# Fitting a nanobody to a surface of mixed charge

The site posed a problem of mixed chemistry. Lysines, an arginine and glutamates lay beside nonpolar proline, valine and tryptophan, with stretches of backbone available for hydrogen bonding. A binder had to cover the nonpolar parts while accommodating charges of both signs, which are costly to remove from water.

The target was an FeS cluster biogenesis domain-containing protein from Paenibacillus, possibly just one domain of it, and the binder was a 114-residue nanobody. All structures and effects on binding were computed estimates, and none was tested by experiment.

Target sequence: MQITMTDGAVEQIKNKLPAGDGELKLAFDTEDCGCAVTGVPTLWITDRPNKQDVRAEGTPIPVWYDKHHELYFEDRMTLDYEPSRGDFVLKSRGQIYNAKMRLVDKRQQH

Starting nanobody: QVQLVESGGGLVQAEGSLRLSCLVSGDTFSSSDMGWYRQAPGKQREFVARIWSDGSTAYADSVRGRFTISKDNSKKTLYLQMGSLQPEDTAVYYCRLVSYREYWGQGTQVTVSS

This is the structural model for those sequences.
């Protein structure tokens, strides 16, 4: 699975990864979508990749994703950042997966 | 088949210096993100330093200004230059490589005596 990150997206992610500690994950988040069984793509900061996580190709910052979710995405997507709204955008040639995608820090909740 | 071998650990007095090395066997070294982590006895493994494939770096606050991460693509070797060592730096240090998956070395012991 190949993801192209725009320069704006790279800059925003580096600004929000404190000290480079953490991992960036493209995940499904069922809490944001309002659908009982369908996830919404979301960017997470996590402590470590999970056993099933693999790295997307073409990203200057590693983006992990659950390999089982690969069937839900197209092979080539773009991760963009909209500075006027402060949102990330996940899209392909054919569709927009999430136009208001937030970067959520999931690390170390005790 | 990627393998990582750490070396350069040992016993050193406080305020001393060490340089850790991580030799990588495999074809992905220059395009991979790499890092150093450490684990003290009875504690969880913690982040120390990271170098991305574009050459940019990041450090844990506890080591910033004292440690320097670097890599030599021709030798397929990741380095951690450790200065101003303190007893709190005593741990097993692990090399990490990220390509399609993550890979870990076996670790090298660093012991800082007072």
């Amino acid at each position: 699975m190949q993801i192209t990150m725009t320069d704006g997206a790279v800059e925003q992610i580096k600004n929000k990864l404190p000290a480079g500690d953490g991992e960036l994950k493209l995940a499904f988040d069922t809490e944001d979508c309002g659908c009982a069984v369908t996830g919404v793509p979301t960017l997470w900061i996590t402590d470590r990749p999970n056993k099933q996580d693999v790295r997307a190709e073409g990203t200057p910052i590693p983006v992990w994703y659950d390999k089982h979710h690969e069937l839900y995405f197209e092979d080539r997507m773009t991760l963009d950042y909209e500075p006027s709204r402060g949102d990330f955008v996940l899209k392909s040639r054919g569709q927009i997966y999430n136009a208001k995608m937030r970067l959520v820090d999931k690390r170390q909740q005790h | 088949q990627v393998q990582l071998v750490e070396s350069g650990g040992g016993l050193v007095q406080a305020e001393g210096s060490l340089r850790l090395s991580c030799l990588v066997s495999g074809d992905t070294f220059s395009s991979s993100d790499m890092g150093w982590y450490r684990q003290a006895p009875g504690k969880q493994r913690e982040f120390v330093a990271r170098i991305w494939s574009d050459g940019s770096t990041a450090y844990a606050d506890s080591v910033r200004g004292r440690f320097t991460i670097s890599k030599d693509n021709s030798k397929k070797t990741l380095y951690l230059q450790m200065g101003s060592l303190q007893p709190e730096d005593t741990a097993v240090y692990y090399c990490r490589l990220v390509s399609y998956r993550e890979y870990w070395g076996q670790g090298t012991q660093v012991t800082v005596s007072s």

Numbering runs sequentially along each chain and follows no antibody scheme. Each candidate carried one or more swaps made in the parent, meaning the best design up to that point. Swapped residues always belong to the binder, whose variable loops are called CDR1, CDR2 and CDR3.

## 1. Arg50Asp and Ala58Leu

The binder bearing Arg50Asp and Ala58Leu, both in CDR2, was predicted to underperform the parent by far. Arg50 had formed a salt bridge with target Glu23 and hydrogen bonds to the backbone of target Gly20 and Gly22, while Ala58 rested against target Ala19. The candidate could not be placed reliably. Aspartate may have repelled Glu23, or leucine may have crowded Ala19, but the pair could not be separated. The parent was retained.

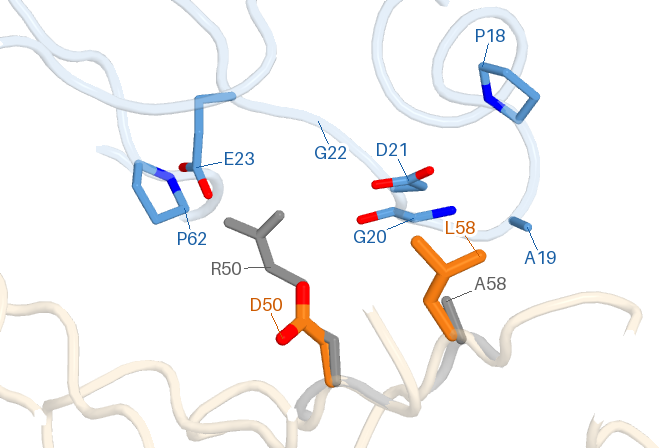
Arg50Asp and Ala58Leu overlaid on the parent's pose near target Ala19, Gly20 and Glu23, with old side chains gray, new ones orange and target residues blue. These views use one predicted model apiece and draw its polar contacts as dashes; the description keeps to bonds found in a majority of the models.

## 2. Asp33Asn and Ser56Asp

According to the prediction, Asp33Asn in CDR1 and Ser56Asp in CDR2 made the binder about as good as the parent at holding the target. Asn33 still touched target Pro62 but lacked aspartate's salt bridge to target Arg55. Asp56 formed a salt bridge with target Lys14, which serine had only grazed, and binder Trp52 lost contact with target Gly20. Gains and losses may have cancelled, or each may have mattered little. Neither swap was kept.

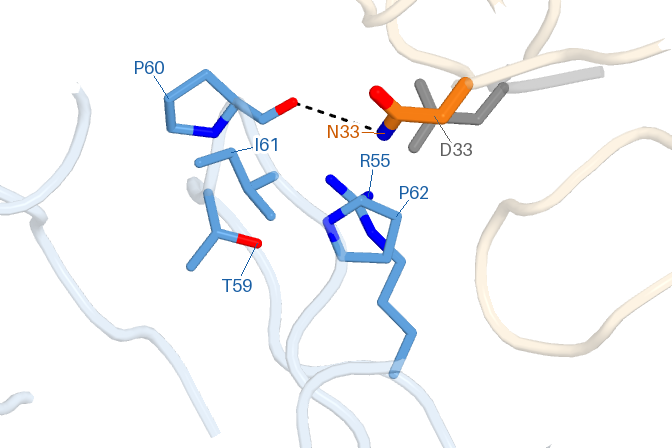
Asp33Asn beside target Arg55, Pro60 and Pro62.

## 3. Arg96Gln

For the binder carrying Arg96Gln in CDR3, modelled association was strongly disfavored relative to the parent. Arg96 had paired with target Glu23, and without it no dependable pose emerged. Glutamine can donate hydrogen bonds but is shorter and uncharged, so this position probably needed arginine's reach, its charge or both. Arg96 stayed.

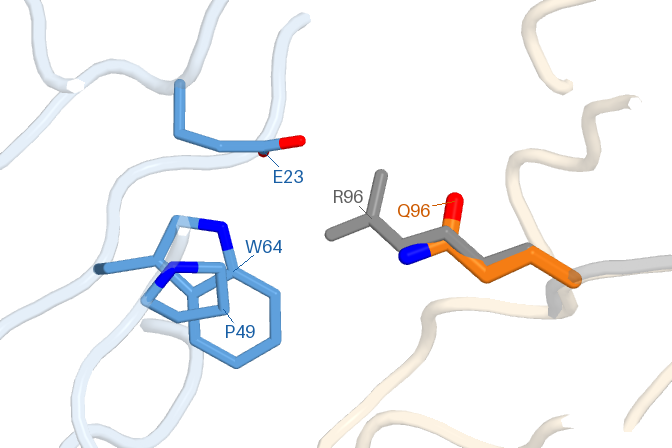
Arg96Gln overlaid on the parent's pose near target Glu23, Pro49 and Trp64.

## 4. Asp33Ser

Asp33Ser was predicted to favor complex formation, and this candidate became the parent. Serine kept the contact with target Pro62 and gave up the salt bridge to target Arg55. A salt bridge must repay the cost of stripping water from its charges, and this one perhaps did not. A small, neutral side chain may simply have sat more easily against the proline.

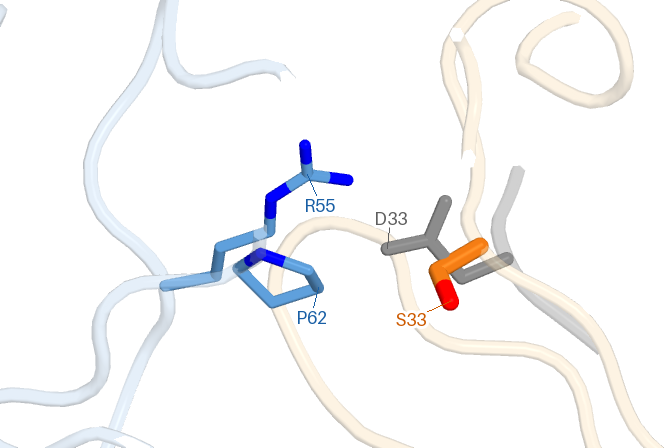
Asp33Ser with target Arg55 and Pro62.

## 5. Tyr100Arg

Variant Tyr100Arg behaved as a compromised binder in the model and was set aside. In CDR3, Tyr100 had lain against target Val54, hydrogen-bonded to target Lys67 and made a backbone-to-backbone hydrogen bond with target Arg55. Arginine preserved only the backbone bond. It likely covered the valine less well than a ring did, and it brought positive charge into an already basic neighborhood.

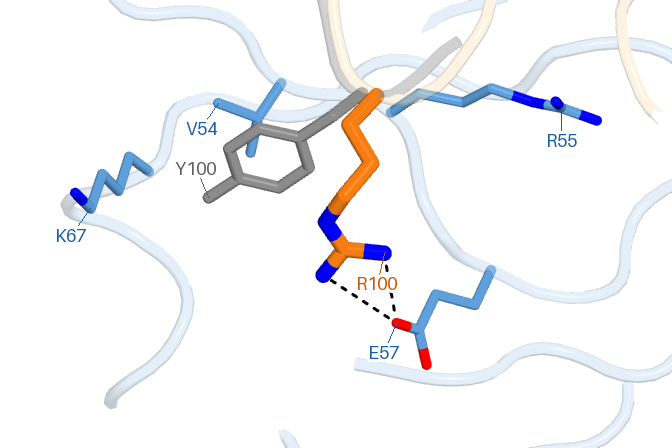
Tyr100Arg among target Val54, Arg55, Glu57 and Lys67.

## 6. Ser31Phe, Ser99Ala and Arg101Gly

When Ser31Phe in CDR1 was introduced with Ser99Ala and Arg101Gly in CDR3, the predicted complex was much weaker. Phe31 kept serine's backbone hydrogen bond to target Arg55, and position 99 remained marginal. Gly101 lost arginine's contact with target Val54. Nearby, binder Val98 and Tyr100 lost their backbone bonds to Arg55, and binder Glu102 came away from target Trp64. Glycine's flexibility may have loosened the loop, although no swap was isolated. All three were dropped.

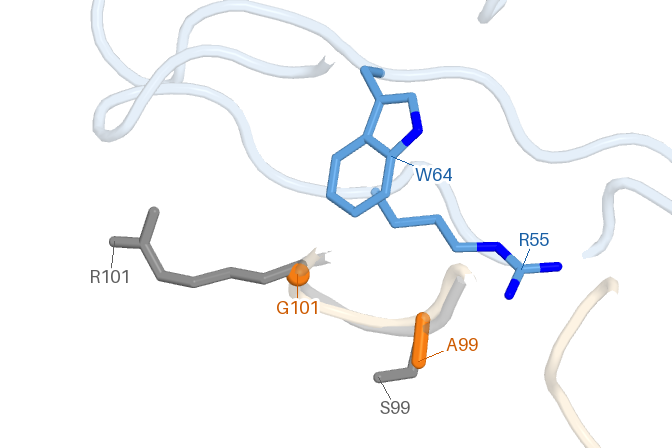
Arg101Gly and Ser99Ala near target Arg55 and Trp64, with the parent overlaid on the candidate's pose.

## 7. Tyr100Asn

The binder bearing Tyr100Asn fell far short of the parent in the prediction and was discarded. Asparagine only brushed target Trp64, keeping none of tyrosine's contacts with target Val54, Arg55 and Lys67. The loss of even the backbone bond suggested that the side chain helped hold this stretch of CDR3 against the target strand.

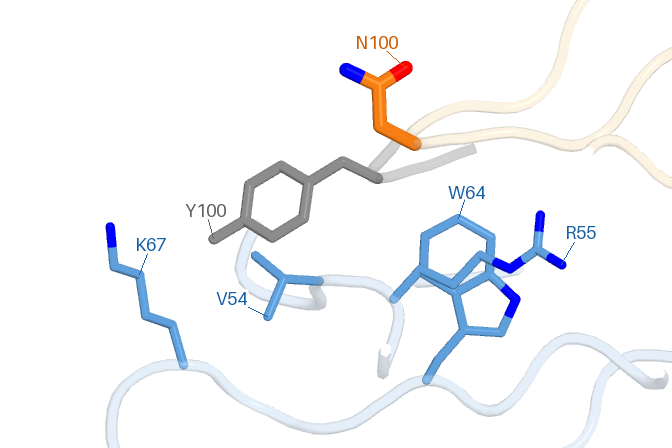
Tyr100Asn with target Val54, Arg55, Trp64 and Lys67.

## 8. Tyr100Leu

According to the prediction, Tyr100Leu made the binder much worse at holding the target. No trustworthy arrangement replaced tyrosine's contacts with target Val54, Arg55 and Lys67. Leucine is a reasonable partner for valine in general, so hydrophobicity alone seemed insufficient here. Tyrosine's flat ring and longer, polar-tipped reach probably mattered, and it was retained.

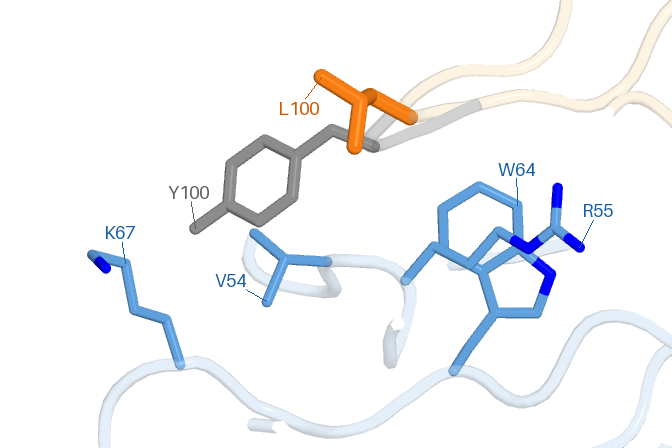
Tyr100Leu near target Val54, Arg55, Trp64 and Lys67.

## 9. Ser33Asp, Tyr100Arg and Arg101Tyr

For the binder carrying Ser33Asp, Tyr100Arg and Arg101Tyr, computed association was heavily disfavored. Asp33 restored the salt bridge to target Arg55. Arg100 kept the backbone bond to Arg55 and touched target Val54, as did Tyr101, but the hydrogen bond to target Lys67 was gone. Asp33 and Arg100 had each fared worse than the parent's residue in single swaps, so their costs may have added up. Moving the tyrosine one place along did not compensate, and the parent stood.

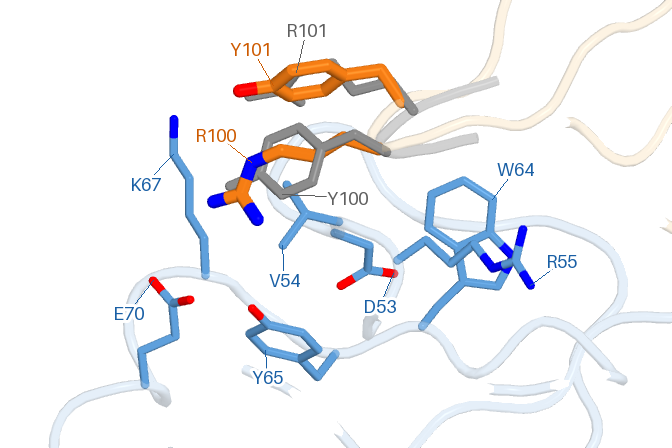
Tyr100Arg and Arg101Tyr near target Val54, Arg55, Trp64 and Lys67.

## 10. Arg50His and Trp52Tyr

Together, Arg50His and Trp52Tyr in CDR2 were expected to favor complex formation, and both were carried forward. His50 merely skimmed target Ala19, giving up arginine's salt bridge to target Glu23 and its bonds to the glycine backbones. Where Trp52 had touched target Lys14 and Gly20, Tyr52 lay against Lys14, Pro60, Ile61 and Pro62.

Elsewhere, binder Val98 gained contact with target Arg55, binder Phe47 left target Asp21, and binder Glu102 came close to the like-charged Glu23. Aromatic rings stack well on prolines, which may have outweighed the losses, but the credit belonged to the pair.

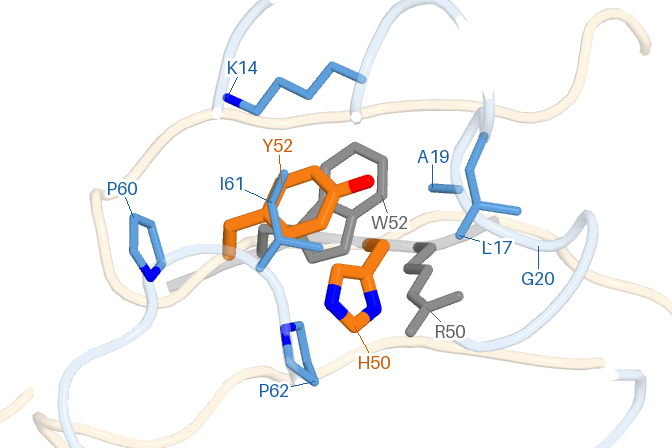
Trp52Tyr and Arg50His with target Lys14, Ala19, Gly20 and Pro60 to Pro62.

## 11. Arg101Tyr

Variant Arg101Tyr behaved as a binder roughly equivalent to the parent in the model and was not adopted. Tyrosine maintained the contact with target Val54 but lost arginine's hydrogen bond to the backbone of target Lys51. That bond apparently added little, and either large side chain seemed able to cover the valine.

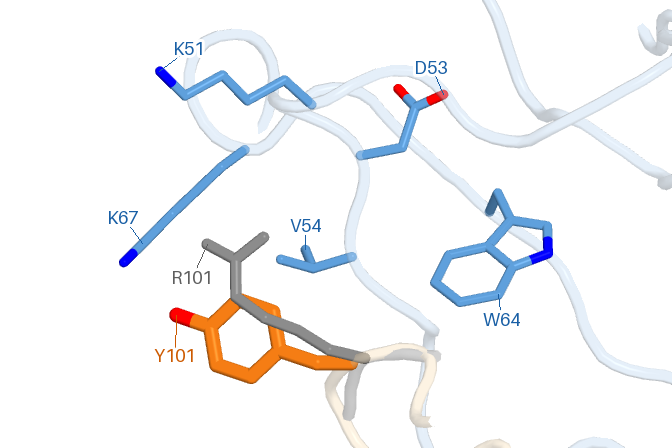
Arg101Tyr beside target Lys51, Val54 and Trp64.

## 12. Tyr52Ile

When Tyr52Ile was introduced, the complex was predicted to be far weaker. Tyrosine had spanned target Lys14 and the Pro60 to Pro62 loop, whereas the isoleucine candidate found no convincing placement. A short, branched side chain presumably could not reproduce that broad contact. Tyr52 remained.

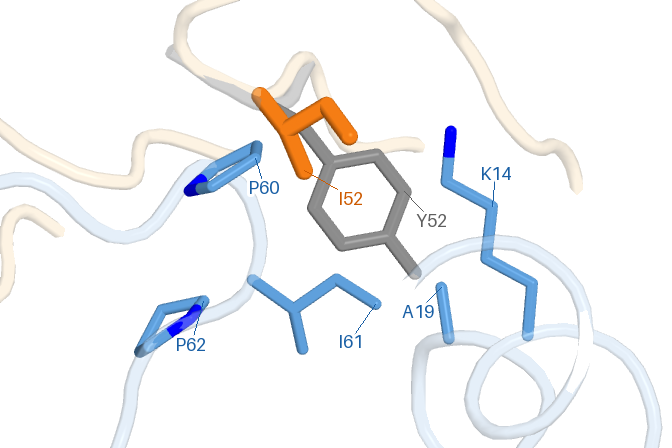
Tyr52Ile overlaid on the parent's pose near target Lys14, Pro60, Ile61 and Pro62.

## 13. Ser31Arg, Val98Ile and Arg101Tyr

The binder bearing Ser31Arg, Val98Ile and Arg101Tyr was predicted to outperform the parent and took its place. Arg31 kept the backbone hydrogen bond to target Arg55. Like valine, Ile98 bonded to Arg55 through its backbone and nestled against target Arg55, Pro62 and Trp64. Tyr101 again kept the Val54 contact and lost the Lys51 bond.

These contacts did not explain the gain. Isoleucine's extra carbon may have filled the space better, and Arg101Tyr alone had been about neutral, but a contribution from Arg31 or from the combination remained possible.

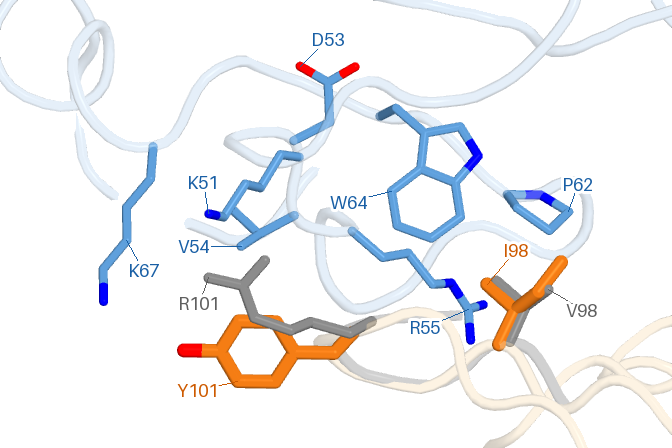
Val98Ile and Arg101Tyr with target Val54, Arg55, Pro62 and Trp64.

## 14. Tyr52Phe

According to the prediction, Tyr52Phe left the binder far less able to hold the target, and it was rejected. The parent's Tyr52 touched target Lys14, Ile61 and Pro62, yet removing just its hydroxyl left no reliable pose. No hydrogen bond had been identified for that group, so the contacts did not account for so large an effect. Tyrosine and the earlier tryptophan both have a polar group on an aromatic ring, which may have suited this spot.

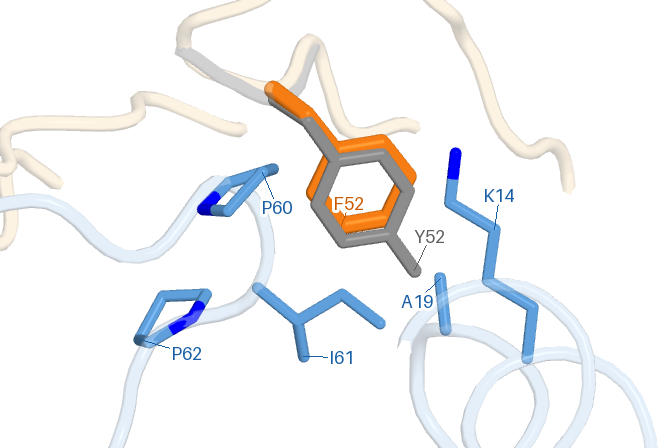
Tyr52Phe overlaid on the parent's pose beside target Lys14, Ile61 and Pro62.

## 15. Arg96His, Ser99Trp and Tyr100Leu

For the binder carrying Arg96His, Ser99Trp and Tyr100Leu, predicted association was far less favorable than for the parent, with no credible pose. The swaps replaced the salt-bridge partner of target Glu23, a serine at the fringe of target Arg55, and the ring against target Val54. Earlier single swaps at 96 and 100 had been very costly, so little could be learned about Trp99. None was kept.

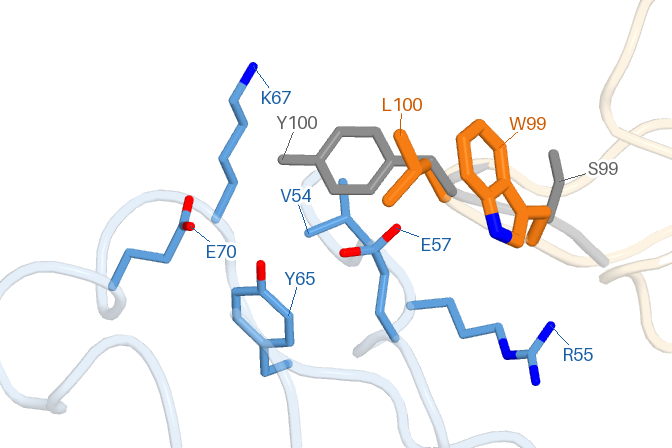
Tyr100Leu and Ser99Trp overlaid on the parent's pose near target Val54, Arg55 and Lys67.

## 16. Tyr52Asn and Ile98Asn

Tyr52Asn with Ile98Asn was predicted to disfavor complex formation severely, and the parent was retained. Tyr52 had covered target Lys14, Ile61 and Pro62, and Ile98 had met Arg55, Pro62 and Trp64. The candidate could not be positioned with confidence. Small polar amides were probably poor cover for this largely nonpolar surface, though their separate effects were unresolved.

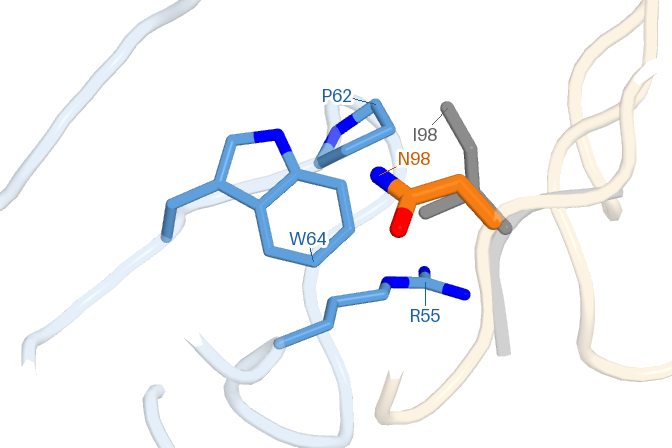
Ile98Asn overlaid on the parent's pose with target Arg55, Pro62 and Trp64.

## The resulting design

Candidate 13 was the best overall, carrying Ser31Arg, Asp33Ser, Arg50His, Trp52Tyr, Val98Ile and Arg101Tyr. It was predicted to bind far better than the starting nanobody, and its interface was modelled with confidence.

Final sequence: QVQLVESGGGLVQAEGSLRLSCLVSGDTFSRSSMGWYRQAPGKQREFVAHIYSDGSTAYADSVRGRFTISKDNSKKTLYLQMGSLQPEDTAVYYCRLISYYEYWGQGTQVTVSS

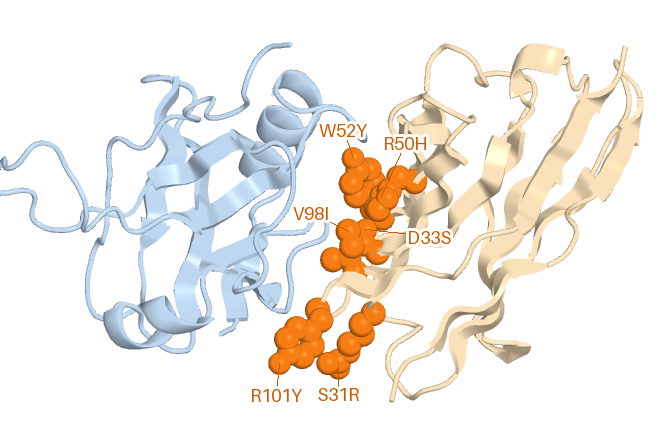
The final complex, with the target pale blue, the binder pale orange and side chains that differ from the start as orange spheres.

## What the predictions favored

The predictions favored a CDR3 lying along the target strand, with the backbones of binder positions 98 and 100 bonded to target Arg55. They preferred arginine at 96 to meet target Glu23 and tyrosine at 100 to cover target Val54. Isoleucine or valine suited 98, against target Pro62 and Trp64, and either tyrosine or arginine served at 101.

Outside CDR3, they favored a small, neutral serine at 33 and, in combination with His50, tyrosine at 52 against target Lys14, Ile61 and Pro62. Binder Phe47 on target Ala19 and Gly20, Asp54 paired with target Lys14, and Glu102 on target Pro49 and Trp64 also supported the final modelled interface, but were never varied.

The predictions argued against replacing Arg96, Tyr100 or Tyr52, even with phenylalanine at 52. More tentatively, since they appeared only in combinations, Asp50, Asn98 and Gly101 looked worth avoiding. Salt bridges had to be judged individually: designs improved in the model while losing those at 33 and 50, whereas losing the one at 96 came with a large predicted penalty.